The target was the N-terminal DNA binding domain of an iron dependent repressor from Bacillota: MNIHESAEDYLEKILMLQEQKGSVRSIDIAVAMGFSKPSVSVAMKNLRENGYISMDPDGFIKLEQPGMEIAQRIYGRHRKLTAFLWR

The starting binder was an antibody Fv, numbered sequentially along each chain: VH: EVQLVESGGGLVQPGGSLRLSCVASGLTVGDYRMSWVRQAPGKGLEWVSAIRRGDDRTYYSDSVKGRFTISRDSSMNTLYLQMDSLRVEDTAVYFCARETSYISSESGLELYAIDYWGQGTLVTVSS VL: QSVVTQPPSVSAAPGQKVTISCSGGSFNPNTISFSWYQQLPGTAPKLLIYDNSKRASGIPDRFSGSKSGTSATLDITGLQTGDEADYYCGTSDFFRSDTVFGGGTKLTVL

This is the structural model for those sequences.
């Protein structure tokens, strides 16, 4: 089981999955992170209520500007490190 | 039995550098979120820095960001704090800390608490 | 910077009960949990309570914690002279990477 600590992990994963698949639902996040559906549901609710994401009627997740800024900062750092190691 | 033993403290002039070490036994430092917490003489606890398990993502308080660097060496089972550009206000006992995660019974969210503390090492920054 | 507030001191007689408060009024009540740490004179802190009310291993049940919104309390019953210490609340929050400690409360057993 992966232990992940923060809203940052969820926001980063949403961005990564968006780039890979074009669209993201809560189930995609649960599968990718190895978390239970209830845990992901609680996290998504809190991210939505605090303005980091939104969800359309079909359950597809969109990063709002505050969520995108965090996700891009972290994902950009991850991409730089990965590119360095792959010289 | 879990133990965290800090070393590397001492007297240093403002602008100087110091590296703190925290040698762990009874745990593997790479398996846990690890942190540094400091306490100025006669004052309260102040969180300084943390390193998360897995990808070693690092976090810093605004008071030390850009001057301090947290790291770990899994082969030596040791956590480090590199302190550069030291200031008089950095004078404190520095504690090494292990954090453990839990699923909060109220919120259902994964959160952390510090479940082990070292005994601390004193850093004095003085002319 | 978020502030967590504790009274600077409390006191009570041996055998009595004391309550130590902790307020994080700027935090989101739905994403925060509190922990409590005891620091005996000249020693490192020790975890007493995590997740608002759960006792750490080996902590007797005369120590108990609770949370209401963004406020937390630590109750110590059956006070002993060995309970004289500084007590800190600390926060863990889903949206934060740091622990924000209260300023600490000095407990005197008279």
């Amino acid at each position: 089981m992966n232990i992940h600590e923060s809203a940052e992990d969820y926001l980063e994963k949403i961005l990564m999955l968006q780039e890979q698949k074009g669209s993201v639902r809560s189930i995609d996040i649960a599968v990718a992170m190895g978390f239970s559906k209830p845990s992901v549901s609680v996290a998504m609710k809190n991210l939505r209520e605090n303005g980091y994401i939104s969800m359309d009627p079909d359950g597809f997740i969109k990063l709002e500007q505050p969520g995108m800024e965090i996700a891009q900062r972290i994902y950009g750092r991850h991409r730089k490190l990965t590119a360095f190691l792959w010289r | 039995e879990v133990q965290l033993v800090e070393s590397g403290g001492g007297l240093v002039q403002p602008g100087g550098s110091l590296r703190l070490s925290c040698v762990a036994s009874g745990l593997t430092v790479g398996d846990y979120r690890m942190s540094w917490v400091r306490q100025a003489p006669g004052k309260g606890l102040e969180w300084v820095s943390a390193i998360r398990r897995g990808d070693d993502r690092t976090y810093y308080s605004d008071s030390v960001k850009g001057r301090f660097t947290i790291s770990r060496d899994s082969s030596m089972n040791t956590l480090y704090l590199q302190m550069d550009s030291l200031r008089v206000e950095d004078t404190a006992v520095y504690f090494c800390a292990r954090e453990t995660s839990y699923i909060s019974s109220e919120s259902g969210l994964e959160l952390y608490a510090i479940d082990y503390w070292g005994q601390g090492t004193l850093v004095t920054v003085s002319s | 910077q978020s502030v967590v507030t504790q009274p600077p001191s409390v006191s009570a007689a041996p055998g009595q009960k004391v309550t130590i408060s902790c307020s994080g009024g700027s935090f989101n009540p739905n994403t925060i949990s509190f922990s409590w740490y005891q620091q005996l004179p000249g020693t490192a802190p020790k975890l007493l309570i995590y997740d608002n009310s759960k006792r750490a291993s080996g902590i007797p049940d005369r120590f108990s914690g609770s949370k209401s919104g963004t406020s937390a309390t630590l109750d110590i019953t059956g006070l002993q002279t060995g309970d004289e210490a500084d007590y800190y609340c600390g926060t863990s929050d889903f949206f934060r990477s740091d622990t924000v400690f209260g300023g600490g409360t000095k407990l005197t057993v008279l």

All structures and effects were derived by comparing computed predictions, and none was measured.

Round 1 changed VH Tyr59 to Phe in CDR-H2 and VL Asn30 to Gln in CDR-L1. All told, the variant was predicted to bind more weakly than the starting design, which remained the reference. VH Tyr59 had lain against target Glu5 and Glu8 and hydrogen-bonded to Glu8, whereas VL Asn30 only grazed target Asn46. Losing the tyrosine hydroxyl may have mattered, but the variant could not be placed reliably on the target.

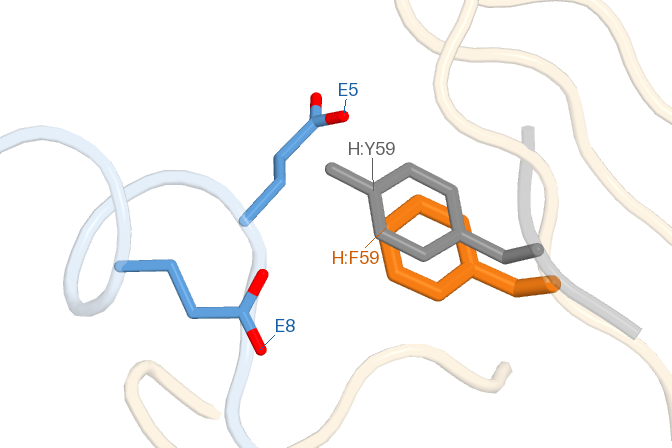
VH Tyr59 to Phe beside target Glu5 and Glu8, with the old side chain gray, the new one orange and target residues blue. Here and below, any dashes link polar atoms that lie close in one sampled model; the description keeps to bonds found in a majority of the models.

Round 2 tried VH Arg53 to Lys in CDR-H2 and VL Arg96 to Gln in CDR-L3, and modelled binding held steady. Neither arginine had a consistent contact to lose. The lysine made none either, and the glutamine merely brushed target Asn2 and His4. The reference was kept.

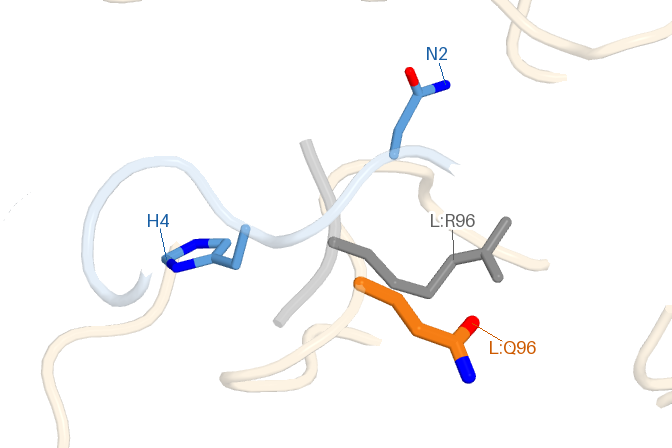
VL Arg96 to Gln near target Asn2 and His4.

In round 3, VH Arg33 to His in CDR-H1 and VH Arg53 to Met were a probable impairment, and were dropped. VH Arg33 had formed a salt bridge with target Glu5, which a shorter, mostly neutral histidine would struggle to replace. VH Arg53 had no steady partner, making position 33 the likelier cause, although no dependable model of the complex emerged.

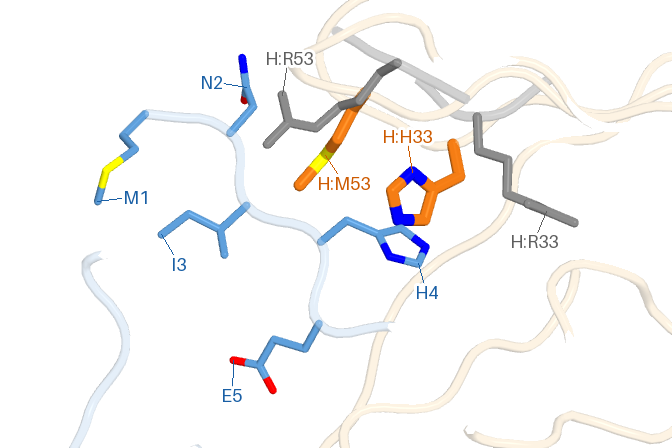
VH Arg33 to His and Arg53 to Met, with target Met1 through Glu5.

Carrying VH Gly108 to Phe and Glu110 to Pro, both in CDR-H3, the round 4 complex appeared less stable than the reference. The glycine had skimmed target Ser39 and Val42, and the glutamate target His4 and Phe35. A bulky ring and a backbone-restricting proline might have distorted the loop, but the binding geometry was too uncertain to tell. Neither was kept.

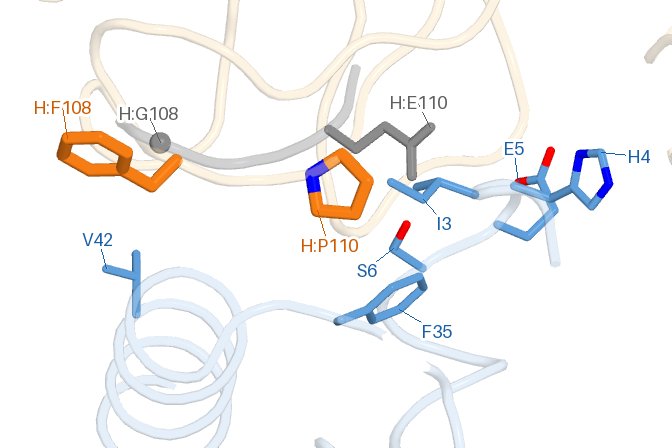
VH Gly108 to Phe and Glu110 to Pro, with target Ile3 through Ser6, Phe35 and Val42.

With VH Asp56 to Ser in CDR-H2 and VH Tyr112 to Leu in CDR-H3, the round 5 binder was predicted to bind better, and it became the reference. The tyrosine had rested on target Glu5, and the leucine settled against His4 instead. VH Arg52 gained a salt bridge to target Glu5, VH Arg57 reached target Ile74, and VL Phe94 made a backbone hydrogen bond with target His4, while two packing contacts elsewhere lapsed. The smaller leucine may have let the target's N-terminal segment sit closer. Position 56 had no steady contact, though removing its negative charge could also have helped against this acidic surface.

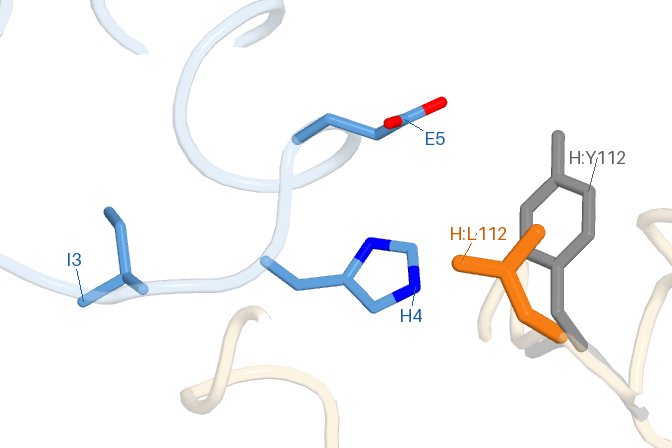
VH Tyr112 to Leu beside target Ile3, His4 and Glu5.

Round 6 combined VH Arg53 to Lys with VL Ser92 to Asp in CDR-L3. Overall, the variant was predicted to bind more strongly, and both changes entered the reference. The serine had scarcely reached target His4, but the aspartate hydrogen-bonded to it, as suits a carboxylate beside an imidazole. VH Leu112 added packing on target Glu5, and VH Arg57 no longer lay near the like-charged target Arg77. Since VH Lys53 again had no steady contact, the aspartate seemed the likelier contributor.

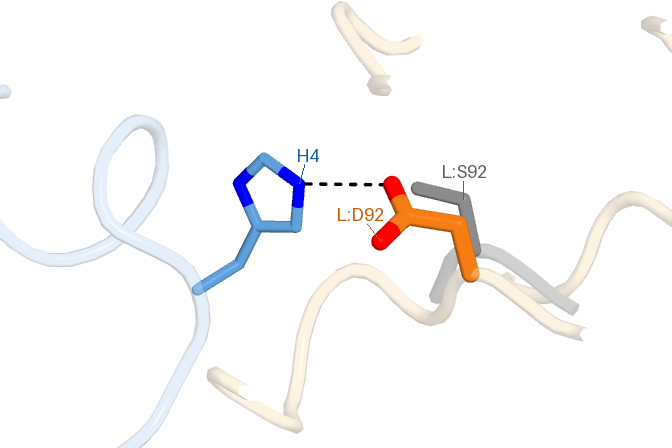
VL Ser92 to Asp beside target His4.

Round 7 tried VL Asp92 to Asn and Phe95 to Leu, both in CDR-L3, and modelled binding dropped sharply. The neutral amide lost the hydrogen bond to target His4. The phenylalanine had covered target Ile3, Asn46, Leu47, Asn50 and Tyr52, of which leucine reached only Asn50. The salt bridge from VH Arg57 to target Glu12 also disappeared. Either change could have been costly, and the reference stood.

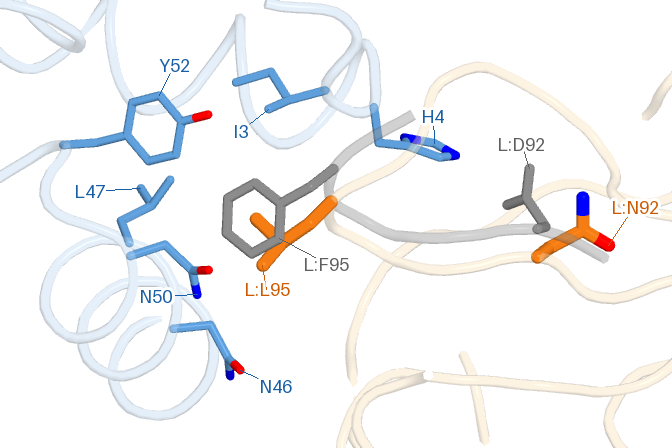
VL Asp92 to Asn and Phe95 to Leu, with target Ile3, His4, Asn46, Leu47, Asn50 and Tyr52.

In round 8, VH Gly108 to Thr and Glu110 to Gln were a probable improvement, and both joined the reference. Where glycine had hardly met the target, threonine packed against Ser39 and formed a backbone hydrogen bond with it. Glutamine kept the glutamate's backbone hydrogen bond to target Ser6 and added packing there. It also removed a negative charge near the target's acidic helix, so both changes may have contributed.

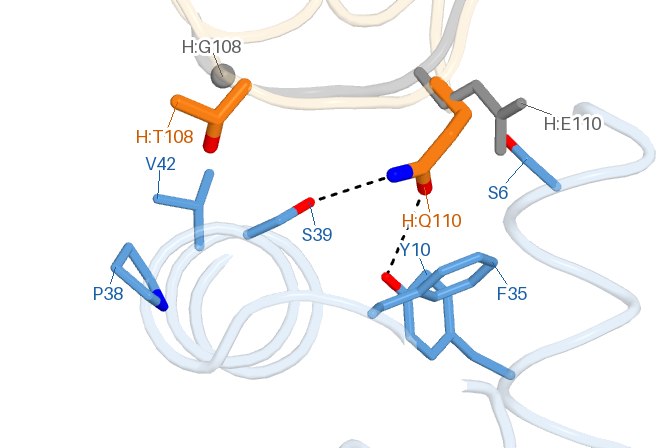
VH Gly108 to Thr and Glu110 to Gln, with target Ser6, Tyr10, Phe35, Pro38, Ser39 and Val42.

Carrying VH Leu112 to Tyr and, in CDR-L1, VL Ile32 to Val, the round 9 complex appeared far less stable than the reference, which was retained. Tyrosine preserved the packing on target His4 and Glu5 and even added a hydrogen bond to Glu5, while VL position 32 had no steady contact in either form. VL Phe94 lost touch with target Ala43, but the contacts explained little of so large a decline.

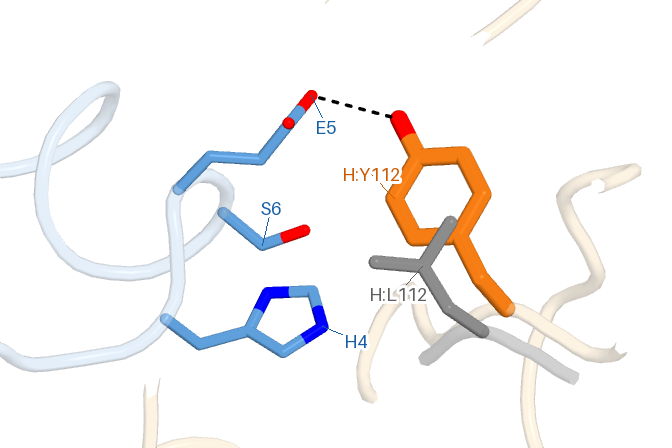
VH Leu112 to Tyr beside target His4, Glu5 and Ser6.

With VH Thr108 to Ser and Leu112 to Asn, the round 10 binder was expected to bind much worse, and it was set aside. Serine rested on target Val42 and gave up both contacts with Ser39. Asparagine traded the packing on target His4 and Glu5 for a hydrogen bond to His4, and VH Arg52 lost its salt bridge to target Glu5. Both changes removed nonpolar surface, which the new bond apparently could not make up for.

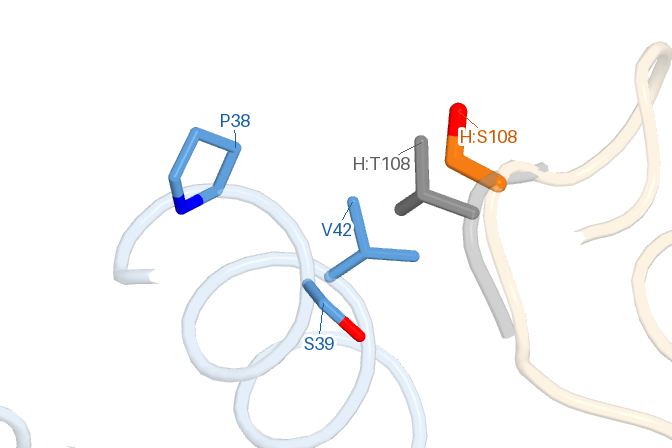
VH Thr108 to Ser near target Pro38, Ser39 and Val42.

Round 11 paired VH Leu112 to Tyr with VL Arg96 to Gln. On balance, the variant was predicted to bind far more weakly, leaving the reference unchanged. Tyrosine again hydrogen-bonded to target Glu5. Unlike in round 2, VL Arg96 had a backbone hydrogen bond with target His4 to lose, and glutamine did not keep it. VL Asp92 and Phe94 also lost their bonds to that histidine, although VL Phe95 gained one. A change tolerated earlier may thus have become harmful once the loop engaged the target differently.

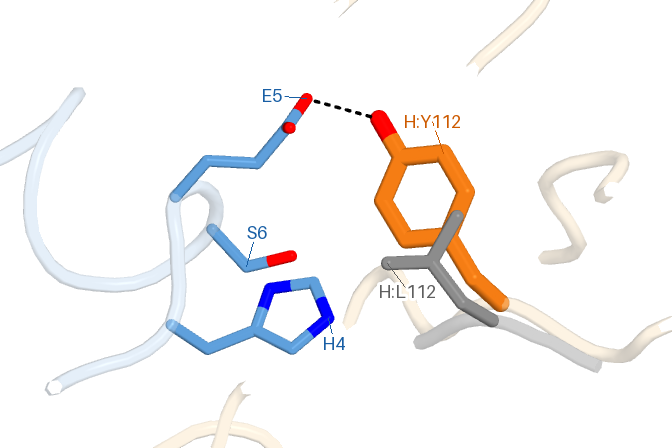
VH Leu112 to Tyr with target His4, Glu5 and Ser6.

Round 12 tried VH Thr108 to Gly with VL Arg96 to Gln; modelled binding fell steeply, and the reference stayed. Glycine let go of target Ser39, and glutamine lay against target Met1 without the backbone bond to His4. VH Arg52 lost its salt bridge to target Glu5, and VH Arg57 came near target Arg77 again. These scattered effects suggested that the whole binder had shifted.

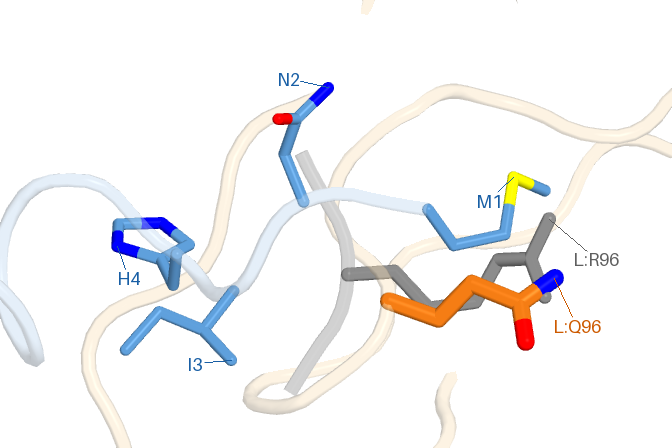
VL Arg96 to Gln with target Met1 through His4.

In round 13, VH Thr108 to Gly and Leu112 to Tyr were a probable impairment, and a large one. Glycine retained the backbone hydrogen bond to target Ser39 but not the packing, and tyrosine once more bonded to target Glu5. The pair was dropped. Restoring tyrosine had now accompanied steep declines alongside different partners, which pointed to a preference for leucine without isolating it.

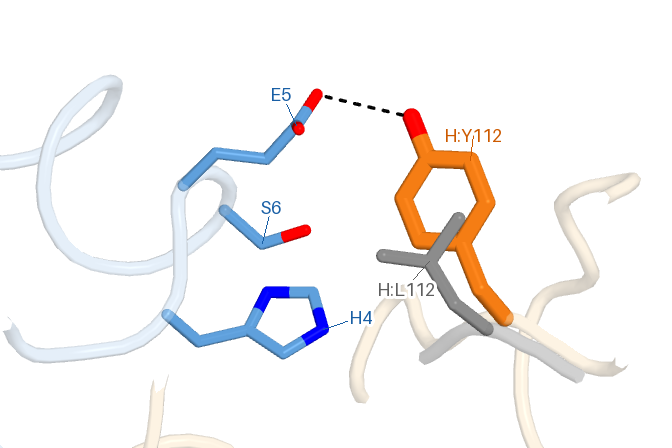
VH Leu112 to Tyr next to target His4, Glu5 and Ser6.

Carrying VH Leu109 to Ile and Gln110 to Asn in CDR-H3, the round 14 complex appeared much less stable than the reference and was not pursued. The leucine had lain on target Val42 and Ala43, and the glutamine on target Ser6. Branching nearer the backbone and shortening the amide could each have spoiled a close fit, but no trustworthy placement was found to show it.

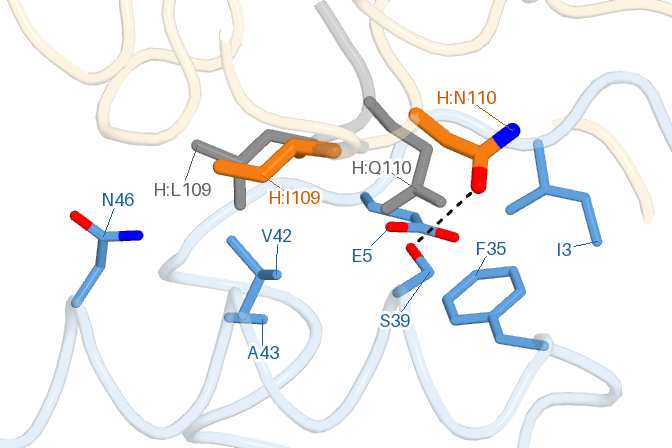
VH Leu109 to Ile and Gln110 to Asn, with target Ile3, Glu5, Phe35, Ser39, Val42, Ala43 and Asn46.

With VH Leu112 to His and, in CDR-L3, VL Phe94 to Leu, the round 15 binder was predicted to bind far worse, so the reference held. Histidine hydrogen-bonded to target His4 and Glu5 but stopped packing on His4. The phenylalanine had spanned target Ser6, Ala7, Tyr10, Ala43, Asn46 and Leu47. Leucine kept the backbone bond to target His4 but packed only on Ala7, probably leaving the space between two helices underfilled.

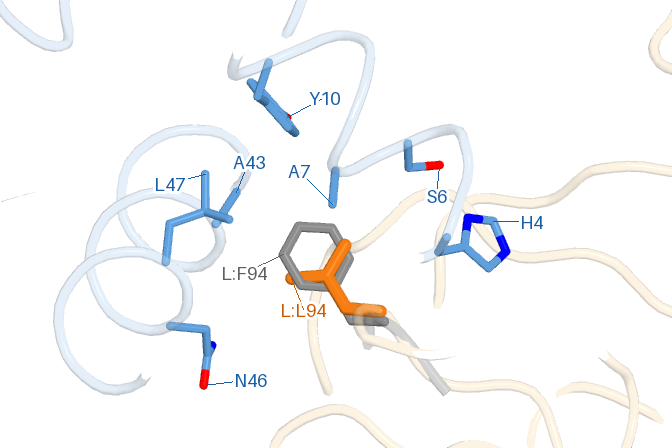
VL Phe94 to Leu, with target His4, Ser6, Ala7, Tyr10, Ala43, Asn46 and Leu47.

The best design came from round 8 and carried VH Lys53, Ser56, Thr108, Gln110 and Leu112 with VL Asp92. It was predicted to bind far better than the starting design, with moderate confidence in the interface.

Its sequence was: VH: EVQLVESGGGLVQPGGSLRLSCVASGLTVGDYRMSWVRQAPGKGLEWVSAIRKGDSRTYYSDSVKGRFTISRDSSMNTLYLQMDSLRVEDTAVYFCARETSYISSESTLQLLAIDYWGQGTLVTVSS VL: QSVVTQPPSVSAAPGQKVTISCSGGSFNPNTISFSWYQQLPGTAPKLLIYDNSKRASGIPDRFSGSKSGTSATLDITGLQTGDEADYYCGTDDFFRSDTVFGGGTKLTVL

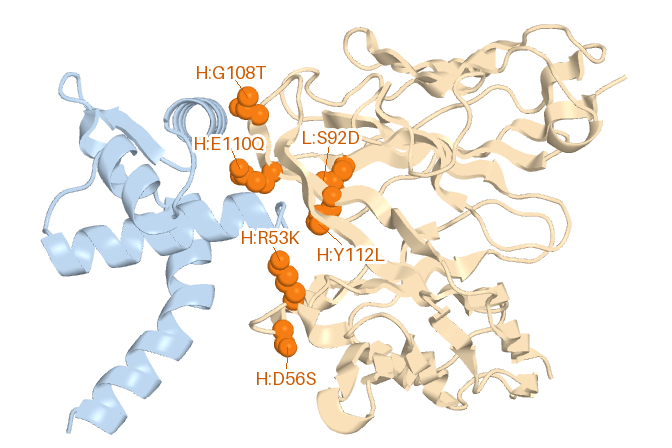
The whole final complex, with the target pale blue, the binder pale orange and side chains that differ from the start as orange spheres.

The predictions favored a binder that met the target's acidic Glu5, Glu8, Asp9 and Glu12 with arginines at VH 33, 52 and 57, supported by a hydrogen bond from VH Tyr59. They favored aromatic rings at VL 94 and 95 across the patch around target Tyr10, Ala43, Leu47 and Tyr52. Target His4 was best served by aspartate at VL 92, backbone bonds from VL Phe94 and Arg96, and compact, nonpolar leucine at VH 112. In CDR-H3, Thr108, Leu109 and Gln110 fitted target Ser39, Val42 with Ala43, and Ser6, respectively.

Because changes came in pairs, each preference remained an inference. The predictions argued against shrinking the two phenylalanines, trimming VH Thr108, placing a bulky ring or proline at VH 108 and 110, or putting tyrosine, asparagine or histidine at VH 112, where an extra hydrogen bond never came with better predicted binding.